Engineer: The target is a YhcG N-terminal domain-containing protein from Gammaproteobacteria: MKDIATDASLPADIKQLIQSAKQRAAVSLNAELTLLYWQVGRRIAEEVLKGERAEYGKQVIVGLVKRLVAEYGRGWSKRNLSNRVKFVECFPDQEIVQTLSAQLSWSHFVLLVSIENPLKRDFYAQARNKNR

The starting binder is a 118-residue nanobody: QVKLEESGGGLVQAGGSLRLSCAASGRTFSIFAMGWFRQTPGKERELVAAISISSGITHYADSVKGRFTISRDNAKSTVYLQMNSLKPEDTAVYYCAAKGFFSGYQYWGPGTQVTVSS

The two are predicted to dock like this:
Amino acid sequence: MKDIATDASLPADIKQLIQSAKQRAAVSLNAELTLLYWQVGRRIAEEVLKGERAEYGKQVIVGLVKRLVAEYGRGWSKRNLSNRVKFVECFPDQEIVQTLSAQLSWSHFVLLVSIENPLKRDFYAQARNKNR
Amino acid sequence: QVKLEESGGGLVQAGGSLRLSCAASGRTFSIFAMGWFRQTPGKERELVAAISISSGITHYADSVKGRFTISRDNAKSTVYLQMNSLKPEDTAVYYCAAKGFFSGYQYWGPGTQVTVSS
Repeated sequence: MKDIATDASLPADIKQLIQSAKQRAAVSLNAELTLLYWQVGRRIAEEVLKGERAEYGKQVIVGLVKRLVAEYGRGWSKRNLSNRVKFVECFPDQEIVQTLSAQLSWSHFVLLVSIENPLKRDFYAQARNKNR
Repeated sequence: QVKLEESGGGLVQAGGSLRLSCAASGRTFSIFAMGWFRQTPGKERELVAAISISSGITHYADSVKGRFTISRDNAKSTVYLQMNSLKPEDTAVYYCAAKGFFSGYQYWGPGTQVTVSS
């Protein structure tokens, strides 16, 4: 038969607590990964900036892809590393990225990075952030 | 395909300041990262400062950190090196250079002499 403990408030309240905590964790994880990708892209861009030799930047990327894919998997492919470097060039201010990552997922940043017009890119980033 | 020309070099007393400019002409300036190099006779040239395409990332040699500032103005196709608190050791020919994202520095100006007297 039905439990008298409640068709209602206690299980529902506990489910909401569980879902709220999961949501906060997911948002926090997305923000941490986005910042990680920014920091990785920045460190690569700094190294590439130092290179005087021809093909130095390609050697940096190729060498990193070999090591990172072997250890951390396909999420560290050449394409993904290149996107993370582009991310830094498009969003050079870490504080802005930290703020936007509370509202934008990494997938949104990847789409914004593909926008070649800087004014359009800034407009779309600000438009999404206005949800606050 | 891009032509670079430096200006702003000259003689300055120790502790003084100079601002170097590098004007670019030809192909699109905004697709290049830019650097300032310097070379004294008998030594290899060294990277002094570099700036990314977006100006968001800069790099400085340890010997010039806190004294030199690189900047760029894409609308004017110009990169700058502000040199403050100059020392006799900064005496060199200064070269502006441009690189593509994954290449080395491929395009170079003819250089401008900076001489810092004691």

How does it sit on the target?

Analyst: It has no reliable placement. Every structure and outcome here is computed, and none has been checked by experiment. Numbering runs sequentially along each chain rather than following an antibody scheme.

Engineer: What happens with Ala33Ile in the binder's CDR1 loop, plus Ser52Lys and Ser54Ala in CDR2?

Analyst: That variant ranks worse than the start. It adds bulk and a positive charge, but neither design settles on the target, so contacts cannot explain the drop.

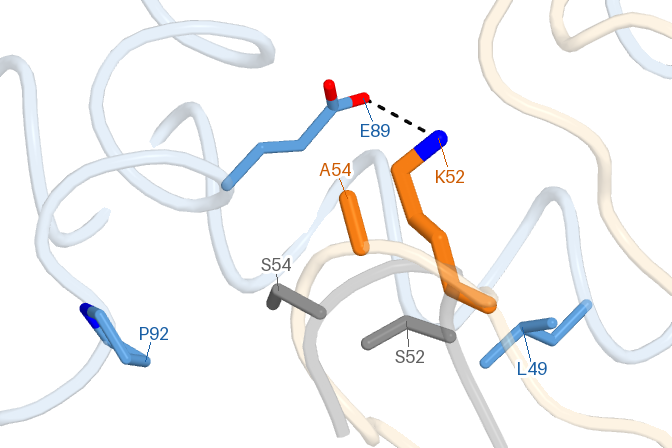
Ser54Ala and Ser52Lys near target Leu49, Glu89 and Pro92, with old side chains gray, new ones orange and target residues blue. Only one of the repeated predictions is pictured each time, with dashes for its possible hydrogen bonds; the discussion ignores those that don't recur across predictions.

Engineer: And Gly56Gln and Ile57Tyr in CDR2, with Tyr105Asp in CDR3?

Analyst: They come out behind in the prediction. Two side chains grow and an aromatic ring becomes an acid, but with the placement still uncertain, no single swap can be blamed.

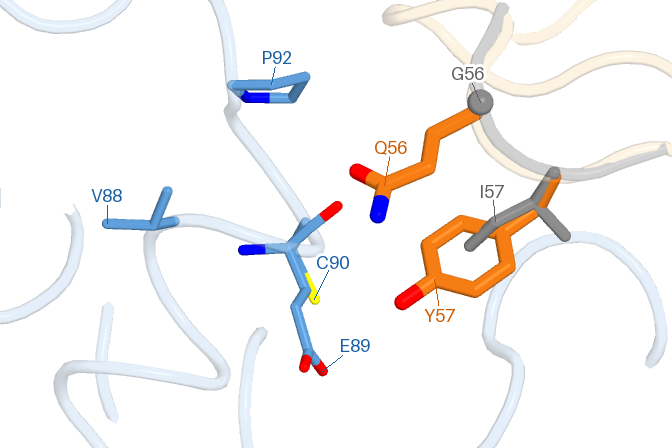
Ile57Tyr and Gly56Gln near target Val88, Glu89 and Pro92, with the old binder overlaid on the new pose.

Engineer: What about Ile53Leu and Ser54Gly in CDR2, with Phe102Tyr in CDR3?

Analyst: The ranking is about level. These modest changes leave the binder without a dependable pose, and the start remains the current lead.

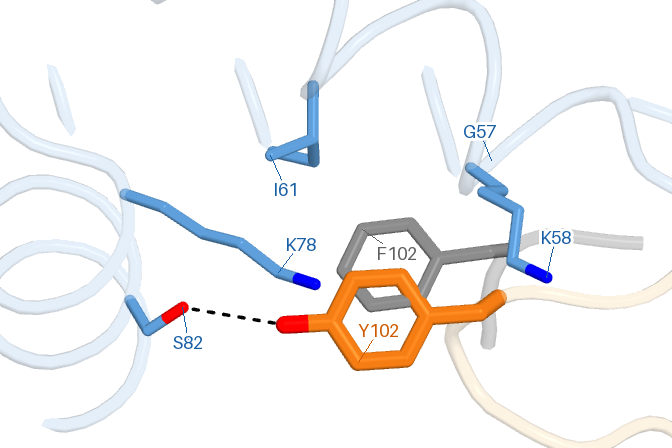
Phe102Tyr near target Lys58, Ile61 and Ser82.

Engineer: Ala50Asp alone, in CDR2?

Analyst: It is predicted to weaken binding. A charge may be awkward in place of a small nonpolar group, though there are no trustworthy contacts to support that reading.

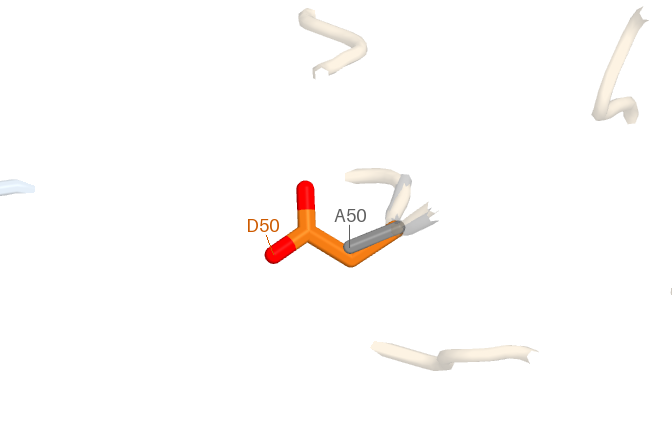
Ala50Asp, with the old binder overlaid on the new pose and no target residue near enough to draw.

Engineer: How does Phe32Trp in CDR1 fare?

Analyst: It ranks far better and becomes the current lead. The binder now has a defined pose, with Trp32 against target Ala45, Val48 and Leu49 and hydrogen-bonded to target Glu89. Tryptophan offers a broader ring than phenylalanine and an NH donor, which plausibly suits a nonpolar helix face with an acid at its edge.

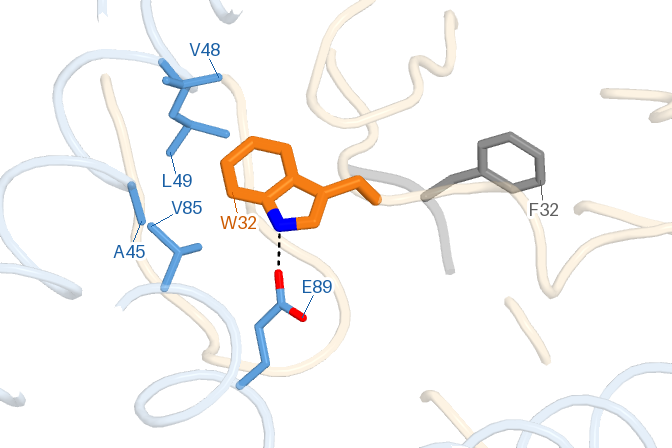
Phe32Trp among target Ala45, Val48, Leu49 and Glu89, with the old binder overlaid on the new pose.

Engineer: What does Ser55Ala in CDR2 do?

Analyst: It comes out far behind in the prediction. Ser55 rested on target Val88, whereas alanine holds no steady contact. The binder shifts: its Ser54 gains hydrogen bonds to target Glu89, while Trp32 leaves target Ala45, Val48 and Leu49. That lost packing may matter more than the missing hydroxyl itself.

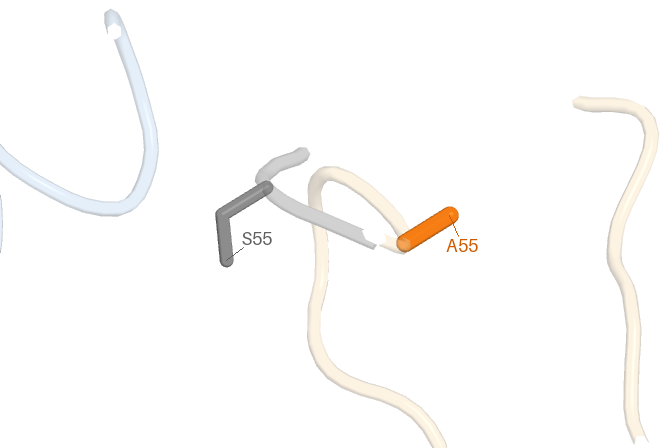
Ser55Ala, with the old binder overlaid on the new pose and no target residue within drawing range.

Engineer: And Gly104Thr in CDR3?

Analyst: This variant is predicted to bind more weakly. Glycine only skimmed the target loop from Glu52 to Glu55, and threonine settles against target Ala54. The added contact doesn't explain the decline; perhaps CDR3 needs glycine's backbone freedom here.

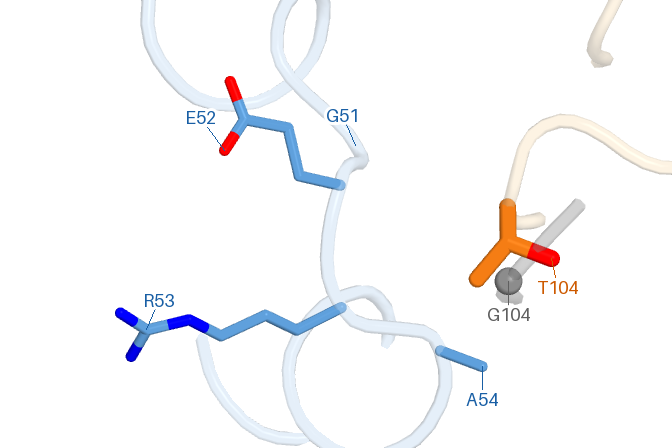
Gly104Thr beside target Gly51, Glu52, Arg53 and Ala54.

Engineer: Suppose Ser54Ala and Phe102Tyr are paired.

Analyst: The pair ranks better, and both join Trp32 in the current lead. Binder position 54 still lies against target Glu89, and 102 against target Lys58, while framework Leu47 loses touch with target Lys50. Tyrosine keeps a ring against the lysine and adds a hydroxyl, but the contacts give no clear reason for the gain, and neither swap can be credited alone.

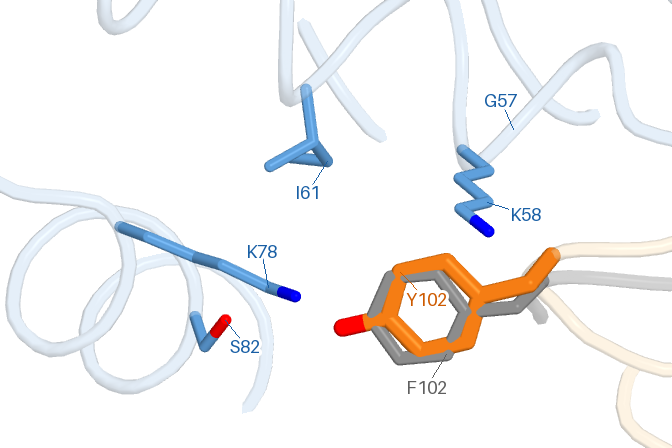
Phe102Tyr with target Gly57, Lys58, Ile61, Lys78 and Ser82.

Engineer: What comes of Trp32His with His59Tyr in CDR2?

Analyst: Predicted binding is far weaker. His32 keeps the hydrogen bond to target Glu89 but no longer covers target Ala45, Val48 and Leu49. Tyr59 meets target Leu49 and Lys50 just as histidine did. The smaller ring at 32 is the likelier cause, suggesting that the hydrogen bond alone is insufficient, although other contacts also change.

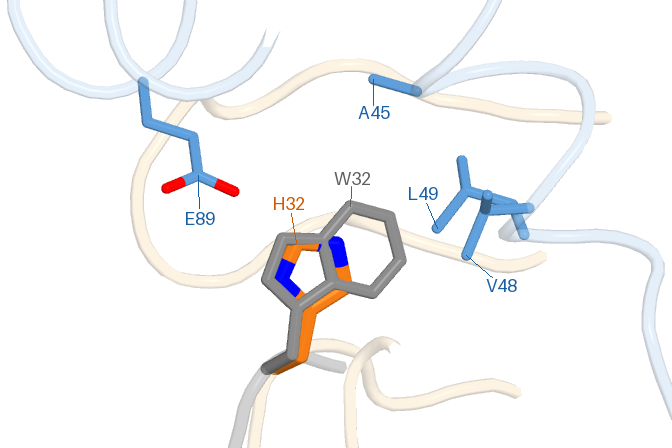
Trp32His facing target Ala45, Val48, Leu49 and Glu89.

Engineer: How about Lys99Met and Phe101Pro in CDR3?

Analyst: They rank worse. Methionine touches target Val48 but cannot donate lysine's hydrogen bond to that residue's backbone. Proline gives up phenylalanine's contacts with target Val48, Ile61 and Val85. Either loss could matter, and a new salt bridge from framework Arg45 to target Glu52 evidently doesn't compensate.

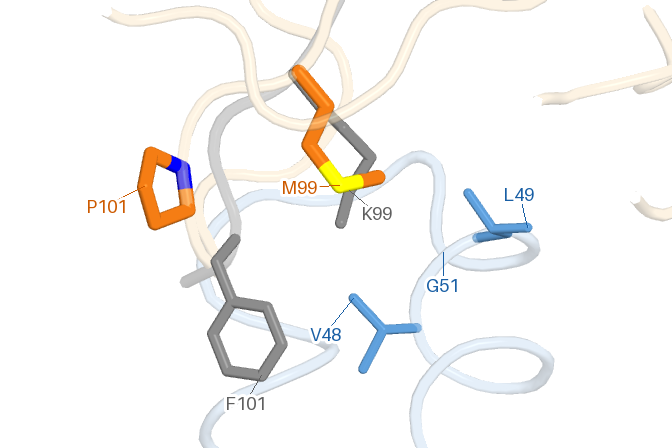
Phe101Pro and Lys99Met near target Val48, Leu49 and Gly51, with the old binder overlaid on the new pose.

Engineer: And Ile57Gln with Thr58Phe in CDR2?

Analyst: The prediction puts them behind the current lead. Ile57 lay against target Arg42, Glu46 and Leu49. Glutamine hydrogen-bonds to the Arg42 backbone and touches target Ala45 and Glu46, but leaves Leu49, which binder position 58 only grazes with either side chain. A nonpolar residue may suit 57 better, though this pair doesn't isolate it.

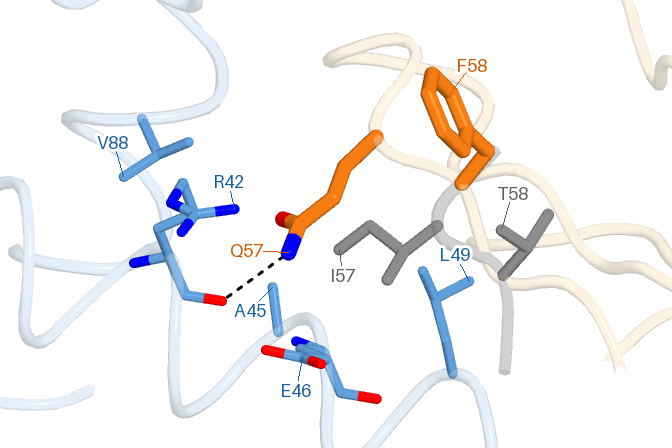
Ile57Gln and Thr58Phe near target Arg42, Ala45, Glu46 and Leu49.

Engineer: What does Ser55Ala do now that the current lead carries Ala54 and Tyr102?

Analyst: It ranks about the same, so serine stays. This time alanine holds on to target Val88, and Trp32 keeps its packing. The hydroxyl seems dispensable here, and the swap's effect appears to depend on the surrounding sequence.

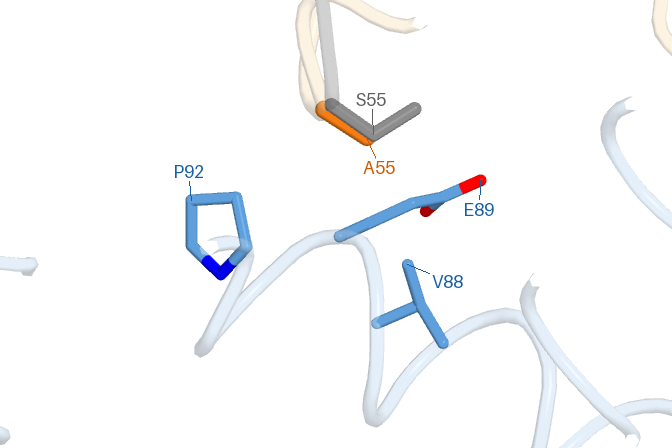
Ser55Ala beside target Val88, Glu89 and Pro92.

Engineer: What about Ala54Arg in CDR2 with Ser103Asp in CDR3?

Analyst: Predicted binding is essentially unchanged, and neither is kept. Arg54 adds a salt bridge to target Glu89, while Asp103, like serine, only brushes the target around Arg53 and Glu55. Pairing surface charges means stripping water from both, which may cancel the benefit, or the two swaps may offset each other.

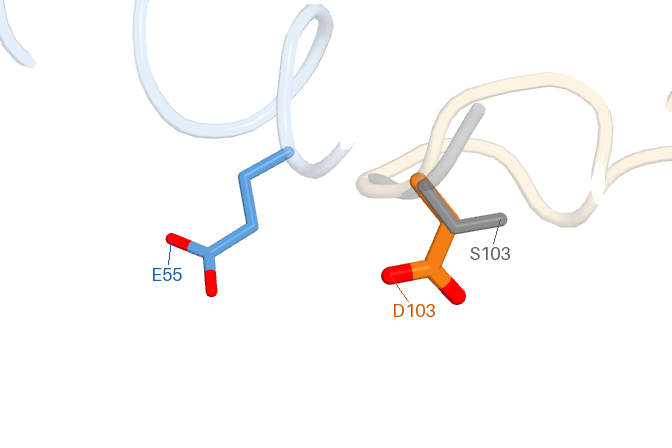
Ser103Asp near target Glu55.

Engineer: And Ala54Asn by itself?

Analyst: It ranks far worse. Asparagine hardly reaches target Glu89, where alanine sat snugly. Binder Ser52 gains a hydrogen bond to that glutamate, but Trp32 comes away from target Ala45, Val48 and Leu49. Since arginine was tolerated, size alone is an unlikely cause. Asparagine's short polar side chain may rearrange the loop at Trp32's expense.

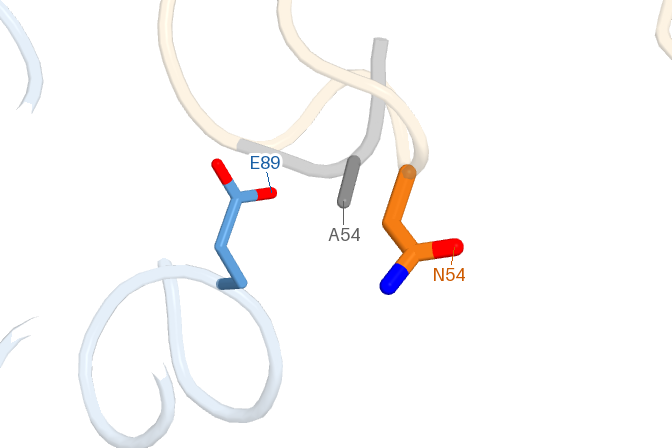
Ala54Asn next to target Glu89.

Engineer: How do Ser52Thr in CDR2 and Lys99Arg and Ser103Gly in CDR3 fare together?

Analyst: They are predicted to strengthen binding, and all three enter the current lead. Thr52, with its extra methyl, presses on target Leu49, which serine scarcely met. Arg99 has more donor groups than lysine and hydrogen-bonds to the backbone of target Gly51 as well as Val48. Gly103 remains at the fringe of the interface. The first two offer plausible explanations, but their shares cannot be separated.

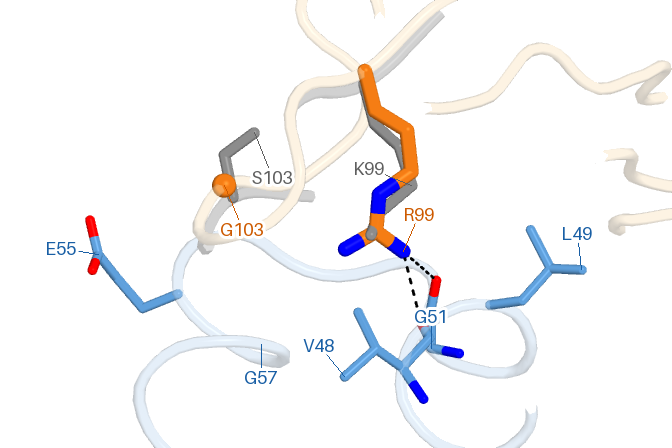
Lys99Arg and Ser103Gly near target Val48, Leu49, Gly51 and Glu55.

Engineer: What happens with Ile57His in CDR2?

Analyst: It comes out behind in the prediction. Histidine stays on target Arg42 but trades target Glu46 for Val88. Together with the glutamine variant, this suggests that isoleucine's branched hydrocarbon fits better along the carbon stems of those charged target side chains.

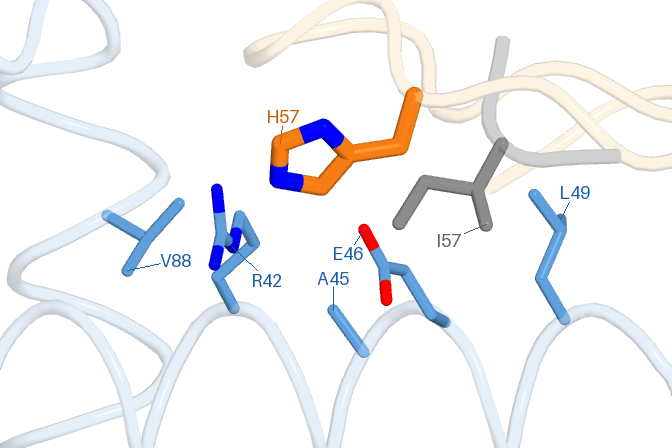
Ile57His among target Arg42, Glu46, Leu49 and Val88.

Engineer: Which design is best overall?

Analyst: The one carrying Phe32Trp, Ser52Thr, Ser54Ala, Lys99Arg, Phe102Tyr and Ser103Gly: QVKLEESGGGLVQAGGSLRLSCAASGRTFSIWAMGWFRQTPGKERELVAAITIASGITHYADSVKGRFTISRDNAKSTVYLQMNSLKPEDTAVYYCAARGFYGGYQYWGPGTQVTVSS

It ranks far better than the start, and its interface is predicted with moderate confidence.

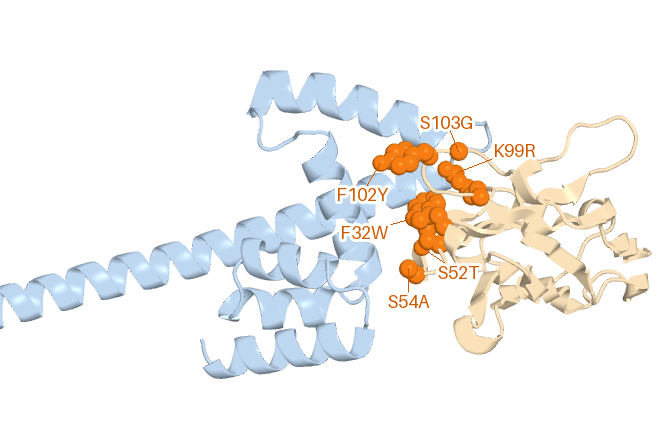
The whole final complex, with the target pale blue, the binder pale orange and side chains that differ from the start as orange spheres.

Engineer: So what does this target want from a binder?

Analyst: The predictions favor covering its nonpolar patch at Ala45, Val48 and Leu49 while hydrogen-bonding around the rim. The clearest case is binder Trp32, a large aromatic that spans the patch and bonds to target Glu89. Binder Ala50, Thr52 and His59 gather around target Leu49, and Phe101 supplies a ring for target Val48, Ile61 and Val85.

Around that core, they favor a long donor, arginine, at binder position 99, a branched nonpolar residue at 57, and small residues at 54 and 55, though 54 tolerates arginine. In the final model, binder Tyr102 lies on target Lys58 and hydrogen-bonds to target Ser82 and, backbone to backbone, Glu55. Binder Phe37, Leu47 and Tyr105 flank target Glu52.

They disfavor a smaller ring at binder position 32, asparagine at 54, histidine at 57 and threonine at 104. Above all, they argue against anything that pulls Trp32 off its patch, since each of the large setbacks involves losing that packing.